Client: My target is a bacterial thioredoxin-dependent peroxiredoxin.

Target sequence: MLNENQKCPDIQLDNQNGECVSFSDYLGKKIVLYIYPKDDTPGCTIEAQEFSALLEKFQEKNTHIFGLSKDSTKKHESFCKKYNLSVDLLSDPEGELIDALGAWQEKNMYGRKYMGIVRTTYLLNEEGKVEKIWEKVKAKGHAQEILDYIS

Starting minibinder: GIEEEIEKIKQEIYDNMDDIQELIENLLEELEEADGEDKEEIIEQIIFLIKILIILDKILDILD

The two are predicted to dock like this:
Amino acid sequence: MLNENQKCPDIQLDNQNGECVSFSDYLGKKIVLYIYPKDDTPGCTIEAQEFSALLEKFQEKNTHIFGLSKDSTKKHESFCKKYNLSVDLLSDPEGELIDALGAWQEKNMYGRKYMGIVRTTYLLNEEGKVEKIWEKVKAKGHAQEILDYIS
Amino acid sequence: GIEEEIEKIKQEIYDNMDDIQELIENLLEELEEADGEDKEEIIEQIIFLIKILIILDKILDILD
């Protein structure tokens, strides 16, 4: 995990529309960066739907929302169309940013150890520095939890 | 109340299904590079995880 007030790495990633995103283009705004395991899975879908439903309220708080996973831009596009999602989803297929943010960890499933994404959310302030981290997040209710924090 | 506990159980099931599906995909990638005995072990793990997903889906139907 990064530390409070540490500058988030400015690793450029493509979104669901194939657009190159740089966090430096969002200076002056807060960023919620929610890191999730996989598109089109039950919990990840709930999380994306809840962020999409609250998007206007985040905008009123000068805050932009990014989802982050290893899924391709094409999978992100399909996921957004399937569920009519309005959030921006960033594709990190090599896991460079996900690993730098400490969300790529050893997990245990019925005795099998494997590497995977632990659901983690970063709030970046208007200078692109870490304001708060939520670790080992449960999907349902998380978007409202973030909104309550910044309100 | 009991309705709150049911919803909490459903959300734990959803989060668990996310992790299971992530693991299955990782195992499918490993399967492409595996040989002989390793291949059979990976297949057995995938089948086990699919069976768990089927059971969790049935539990969700009961909880609705």

Consultant: Nothing here is measured in a lab: the structures are predicted, and each outcome is judged from the computed interface.

Client: Should I expect the binder mutations p.Asp19Glu, p.Leu23Gln and p.Leu27Ile to boost binding? On the target, Asp19 pairs with Lys107, Leu23 rests against Met109, Arg112 and Tyr114, and Leu27 grazes Arg112.

Consultant: No, expect a decline. Glu19 keeps its salt bridge and adds contacts, but Gln23 retains only target Tyr114 and Ile27 has no stable partner. Lost hydrophobic packing may contribute.

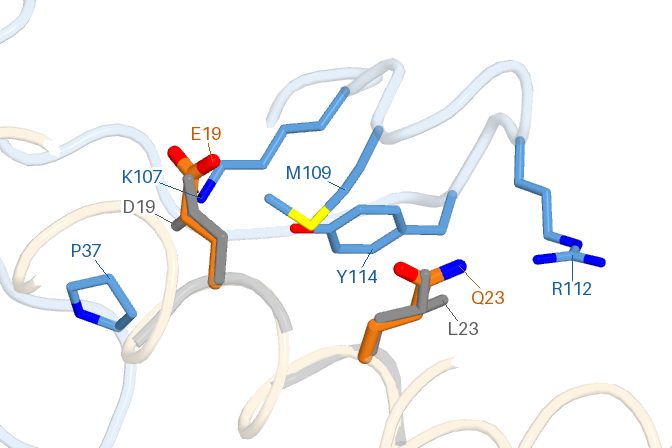
p.Asp19Glu and p.Leu23Gln near target Lys107 and Tyr114, with old side chains gray, new ones orange and target residues blue. Here and below, any dashes link polar atoms that lie close in one sampled model; some don't hold up in repeat predictions, and the text doesn't count them.

Client: Do p.Asp18Glu, p.Asp19Glu and p.Glu22Arg strengthen binding? Asp18 hydrogen-bonds to target Thr41 and the Gly43 and Cys44 backbone, and pairs with Arg119. Asp19 and Glu22 share target Lys107.

Consultant: No, predicted binding gets much weaker, with no reliable placement of the binder. Lengthening residue 18 and reversing the charge at 22 could both disrupt polar contacts.

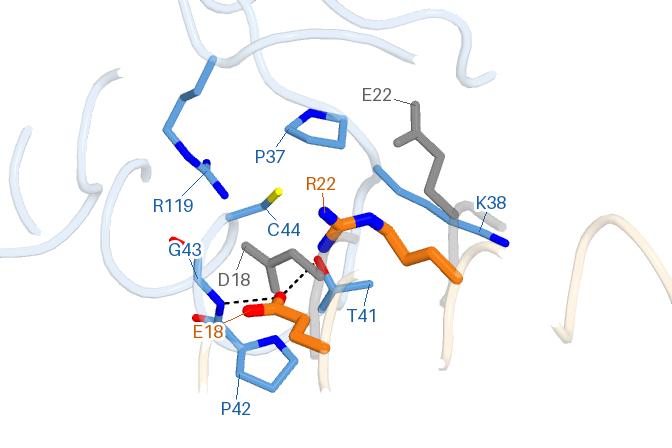
p.Asp18Glu and p.Glu22Arg near target Thr41 and Arg119.

Client: What is the expected outcome of p.Asp18Glu, p.Glu22Gln and p.Leu23Pro? These residues meet target Thr41, Lys107 and Tyr114, respectively.

Consultant: Probably greatly diminished binding. The binder's position is uncertain, but glutamine cannot form a salt bridge, and proline may distort the first helix.

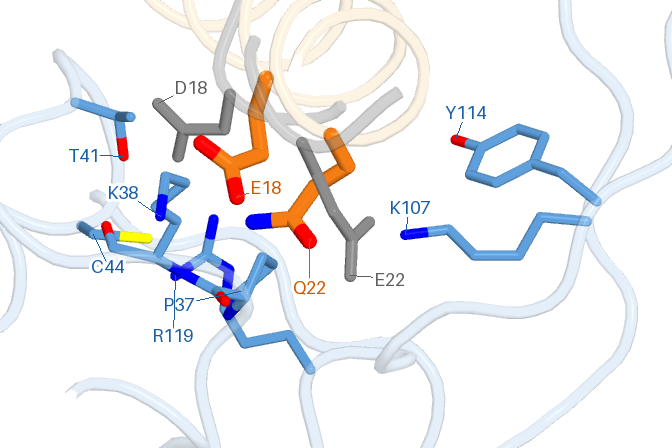
p.Asp18Glu and p.Glu22Gln, overlaid on the parent's pose, near target Thr41 and Lys107.

Client: Should I expect a boost from p.Ile20Pro, p.Leu27Val and p.Leu49Gln? Ile20 and Leu49 touch target Tyr110, Ile20 also Met109, and Leu27 skims Arg112.

Consultant: No, expect a steep decline. Both Tyr110 contacts disappear, along with salt bridges from binder Asp15 and Glu22. Another mid-helix proline and a polar replacement for leucine are plausible causes.

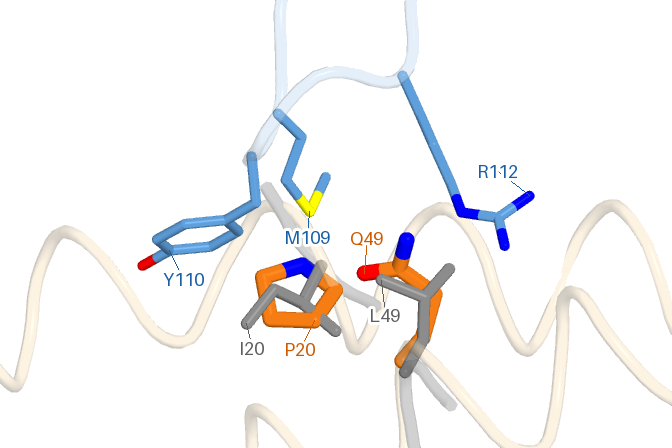
p.Ile20Pro and p.Leu49Gln near target Met109 and Tyr110.

Client: Do p.Leu23Tyr, p.Glu25Ser and p.Gln45Glu strengthen binding? Leu23 lies against the target's Tyr114 patch, Glu25 pairs with its Lys38 and Lys75, and Gln45 hydrogen-bonds to its Arg112.

Consultant: Yes, predicted binding strengthens, making this the parent sequence. Tyr23 contacts Tyr114, Ser25 hydrogen-bonds to Lys38, and Glu45 forms a salt bridge with Arg112. That bridge may help, though no mutation is isolated.

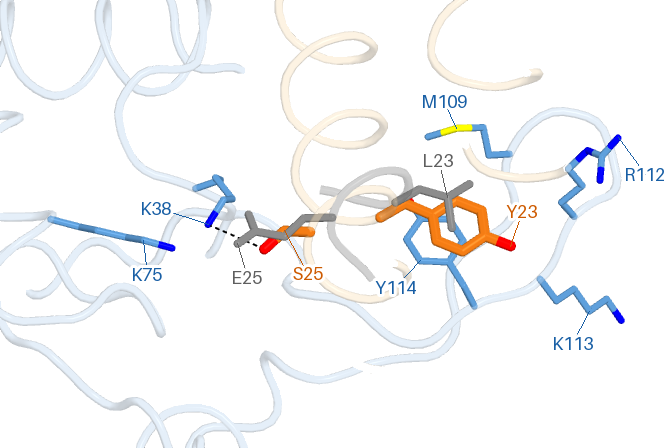
p.Leu23Tyr and p.Glu25Ser near target Tyr114 and Lys38.

Client: What outcome is expected from p.Asp15Tyr, p.Tyr23Phe and p.Glu45Phe? Their target partners are Arg119, Tyr114 and Arg112, respectively.

Consultant: Probably greatly diminished binding, with no dependable pose. Removing two acids that pair with arginines may be responsible.

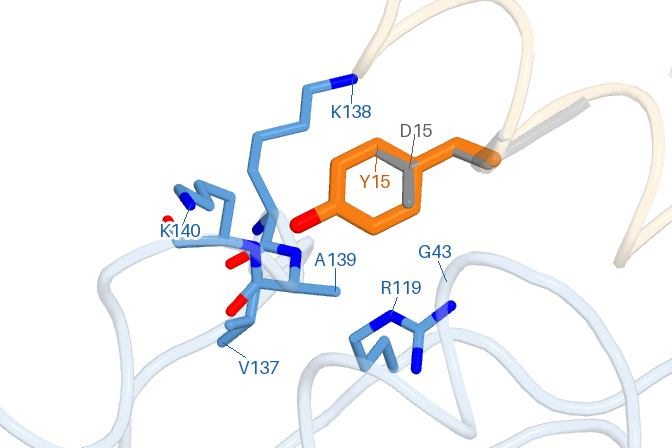
p.Asp15Tyr, overlaid on the parent's pose, near target Arg119 and Lys138.

Client: Should I expect a boost from p.Glu7Arg, p.Asp18Glu and p.Ile52Ala? Glu7 brushes target Lys140, Asp18 grips the Thr41 to Cys44 stretch, and Ile52 touches Tyr110.

Consultant: No, expect a large decline. The binder shifts, Arg7 and Ala52 lack stable partners, and Glu18 keeps only target Arg119. Its extra carbon probably spoils the hydrogen-bond geometry.

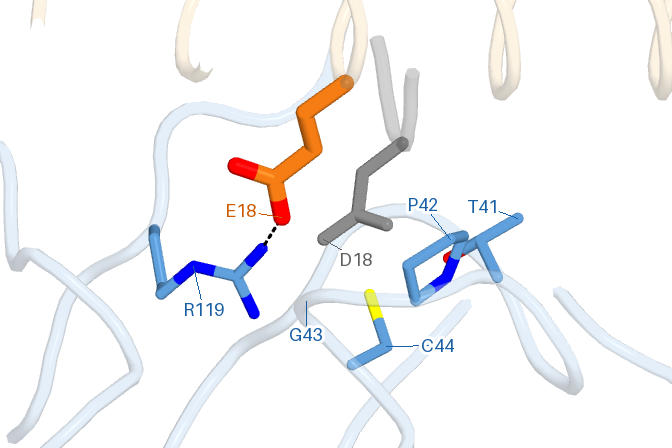
p.Asp18Glu near target Thr41, Gly43 and Arg119.

Client: Do p.Asp18Thr, p.Glu45Gln and p.Ile52Arg strengthen binding? Asp18 holds that same stretch and target Arg119, Glu45 pairs with Arg112, and Ile52 meets Tyr110.

Consultant: No, predicted binding stays about the same. Both salt bridges go, but Arg52 still touches Tyr110 and Thr18 hydrogen-bonds to target Thr41 and Gly43. Short reach and hydrogen bonding may matter more than charge at 18.

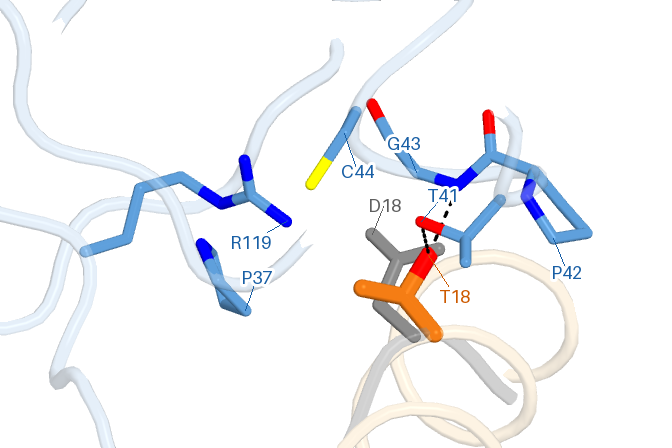
p.Asp18Thr near target Pro37, Thr41 and Gly43.

Client: What is the expected outcome of p.Glu22Thr and p.Tyr23Asp? Glu22 engages target Pro37, Gly116, Lys107 and the Ile117 backbone, while Tyr23 touches Tyr114.

Consultant: Probably greatly diminished binding, without a trustworthy pose. Threonine may be too short to replace glutamate, and both new residues are poorer helix formers.

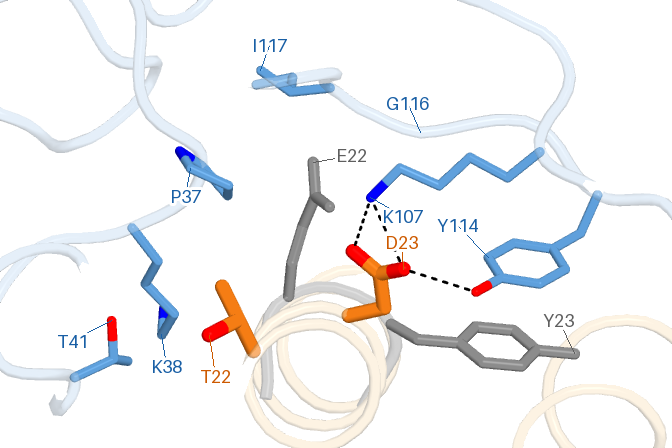
p.Glu22Thr and p.Tyr23Asp near target Lys107, Tyr114 and Ile117.

Client: Should I expect a boost from p.Ile20Leu, p.Tyr23Trp and p.Phe48Tyr? They currently contact target Met109, Tyr114 and Arg112, respectively.

Consultant: No, expect no change. Those contacts survive and Trp23 adds Met109 and Arg112, but binder Glu22 loses its salt bridge. Gains and losses may cancel.

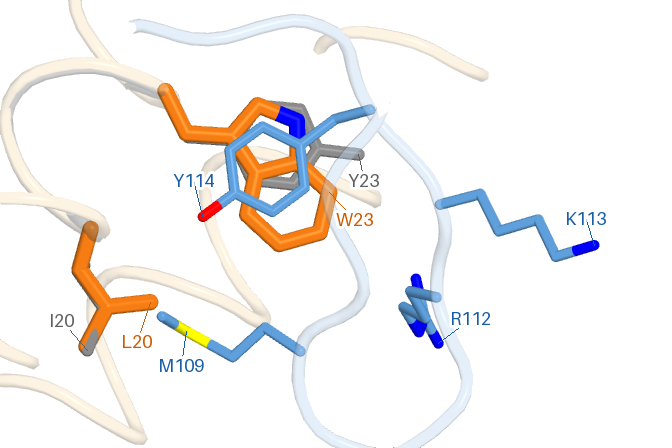
p.Tyr23Trp and p.Ile20Leu near target Met109 and Tyr114.

Client: Do p.Tyr14Thr, p.Asp15Glu and p.Glu22Ile strengthen binding? Tyr14 covers target Pro42 and Ile46, Asp15 pairs with Arg119, and Glu22 links Lys107 and Ile117.

Consultant: No, predicted binding gets weaker. Glu15 gains contacts, but Thr14 loses Ile46 and Ile22 cannot make glutamate's polar bonds. Those losses probably dominate.

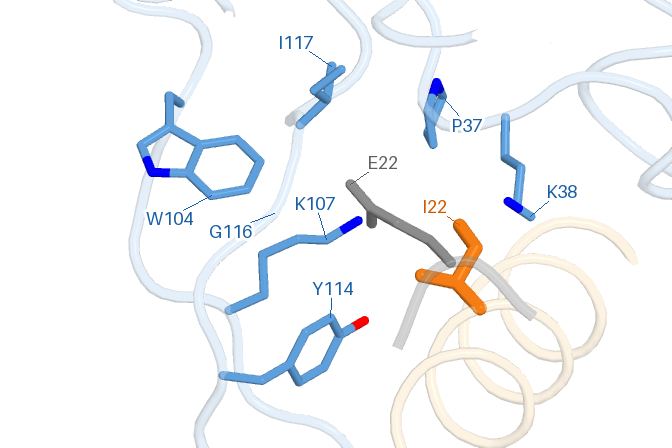
p.Glu22Ile near target Pro37, Lys38 and Lys107.

Client: What outcome is expected from p.Tyr14Val and p.Glu22Met, at those same Pro42, Ile46, Lys107 and Ile117 contacts?

Consultant: Probably greatly diminished binding. Val14 misses target Ile46, and Met22 fills the space without a salt bridge or hydrogen bond. Packing alone seems insufficient at 22, though the shorter residue 14 could share responsibility.

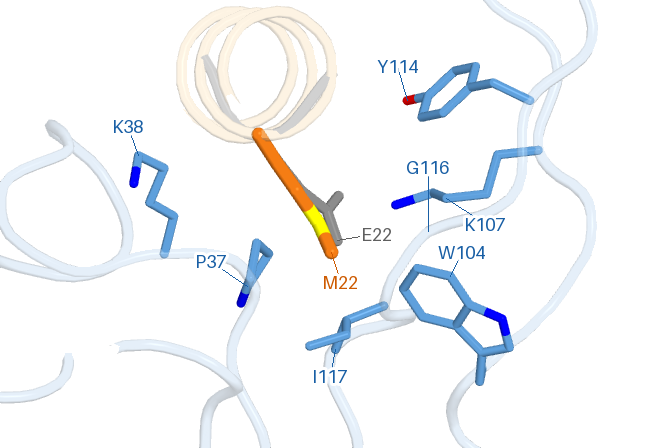
p.Glu22Met near target Pro37, Gly116 and Ile117.

Client: Should I expect a boost from p.Gln11Asn, p.Asn16Glu and p.Glu45Phe? Gln11 touches target Lys140, Asn16 grazes Met109 and Tyr110, and Glu45 pairs with Arg112.

Consultant: Yes, a boost is likely, and this becomes the parent sequence. Asn11 hydrogen-bonds to the Lys140 backbone, Glu16 to Tyr110, and Phe45 lies against Tyr110 and Arg112. Any could help. Phe45's earlier setback may therefore reflect its companion mutations.

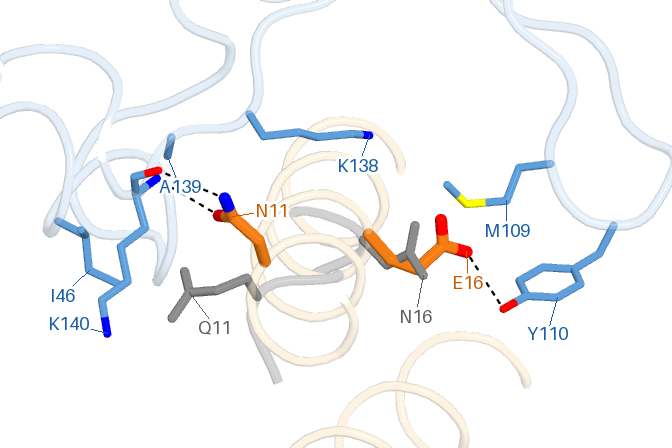
p.Gln11Asn and p.Asn16Glu near target Lys140 and Tyr110.

Client: Do p.Asn11Gln, p.Asp18Val and p.Phe45Leu strengthen binding? Asn11 holds target Lys140, Asp18 the Thr41 to Cys44 stretch, and Phe45 Tyr110 and Arg112.

Consultant: No, predicted binding gets much weaker. The binder moves, Gln11 and Val18 make only glancing contacts, and Leu45 loses Tyr110. Valine resembles threonine without the hydroxyl, again suggesting that 18 needs hydrogen bonds.

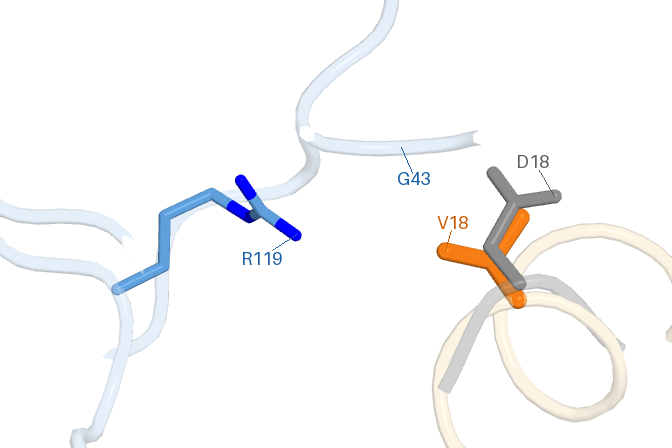
p.Asp18Val near target Gly43 and Arg119, with the old binder overlaid on the new pose.

Client: What is the expected outcome of p.Asn11Tyr, p.Glu16Gln and p.Tyr23Glu? Asn11 and Glu16 hydrogen-bond to target Lys140 and Tyr110, and Tyr23 now spans Met109, Arg112 and Tyr114.

Consultant: Probably unchanged binding. Both hydrogen bonds vanish and Glu23 keeps only Tyr114, but Tyr11 reaches target Ile46, perhaps compensating.

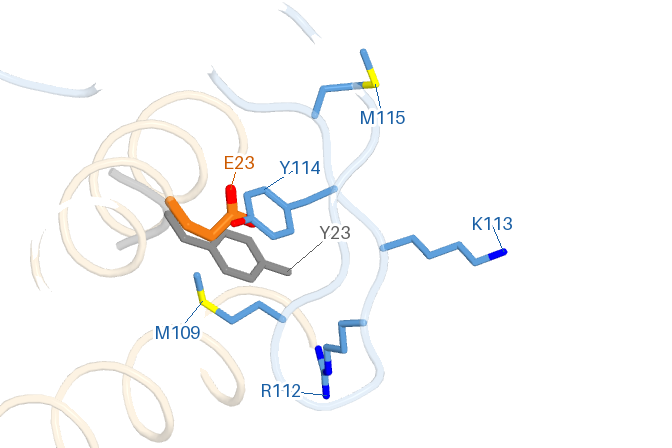
p.Tyr23Glu near target Arg112 and Tyr114.

Client: Should I expect a boost from p.Glu12Asp, p.Tyr23Arg and p.Ser25Gly? Glu12 pairs with target Lys138, Tyr23 covers the Tyr114 patch, and Ser25 touches Lys38.

Consultant: No, expect no change. Asp12 keeps the bridge, Arg23 contacts target Met109 and Tyr114, and Gly25 loses its partner. Position 23 apparently accepts long side chains of either charge.

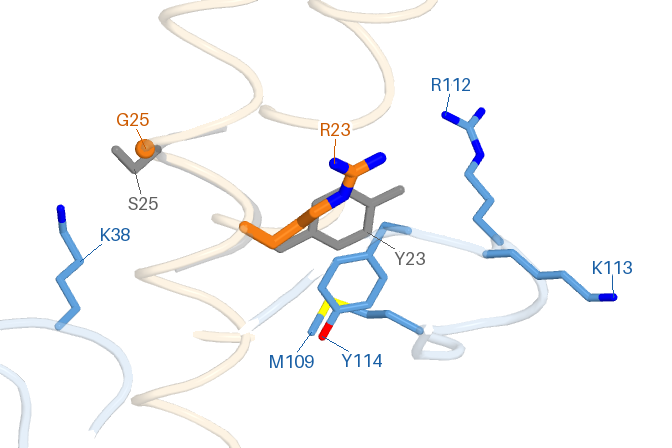
p.Tyr23Arg and p.Ser25Gly near target Tyr114 and Lys38.

Client: Do p.Asn11Trp, p.Asp19Trp and p.Ile52Leu strengthen binding? Their present target partners include Lys140, Lys107 and Tyr110, respectively.

Consultant: No, predicted binding gets much weaker. Trp11 reaches target Ile46 and Leu52 keeps Tyr110, but Trp19 trades its salt bridge for contact with Met109. The lost charge or added bulk may be costly.

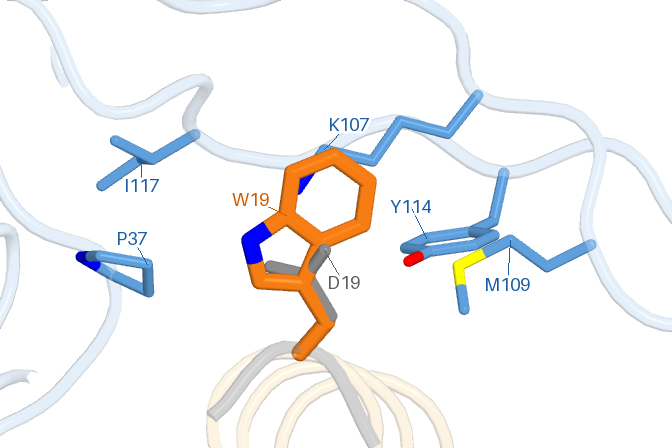
p.Asp19Trp near target Lys107 and Met109.

Client: What outcome is expected from p.Tyr14Arg and p.Asp38Glu? Tyr14 now touches only target Ile46, and binder Asp38 has no stable partner.

Consultant: Probably improved binding, so both are kept. Arg14 spans target Pro42 and Ile46, plausibly through its long hydrocarbon stem. Glu38 stays out of contact, though an indirect contribution remains possible.

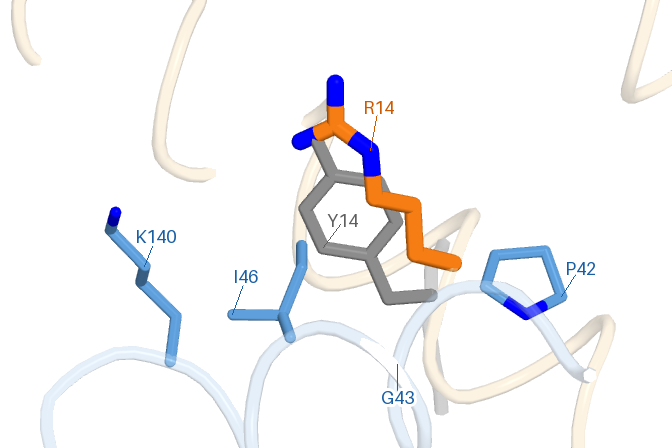
p.Tyr14Arg near target Pro42 and Ile46.

Client: Which candidate is best overall?

Consultant: That last one, with a confidently modelled interface and far better predicted binding than the start. It carries p.Gln11Asn, p.Tyr14Arg, p.Asn16Glu, p.Leu23Tyr, p.Glu25Ser, p.Asp38Glu and p.Gln45Phe.

Final sequence: GIEEEIEKIKNEIRDEMDDIQEYISNLLEELEEADGEEKEEIIEFIIFLIKILIILDKILDILD

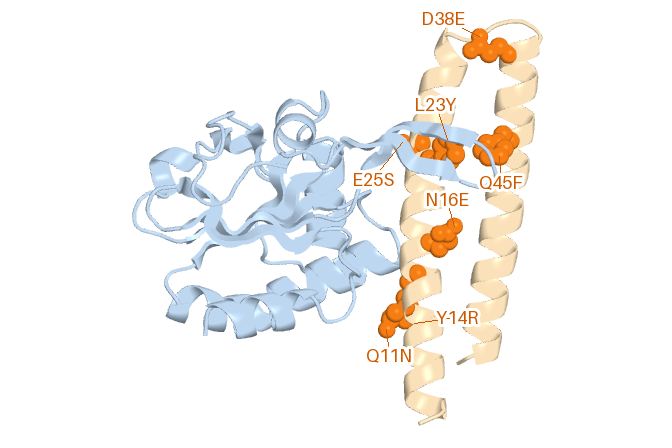
The final complex, with the target pale blue, the binder pale orange and side chains changed from the start as orange spheres.

Client: What does this target want from a binder?

Consultant: The predictions favor a polar anchor on the first helix. Binder position 18 suits a short hydrogen-bonding side chain, aspartate or possibly threonine, against target Thr41 and Gly43. Glu22 links target Lys107 and the Ile117 backbone, and every candidate replacing it ranks lower. Acids at binder 15 and 19 pair with target Arg119 and Lys107.

Around these, the models favor a long side chain at binder 14 over target Pro42 and Ile46, and hydrophobic residues at binder 20, 45, 48, 49 and 52 against the target's Met109 to Arg112 stretch. Binder 11, 23 and 25 look more flexible.

Since the mutations come in groups, the warnings are inferences: avoid mid-helix prolines, glutamate or valine at 18, short residues at 14, and bulky aromatics replacing the acids at 15 and 19.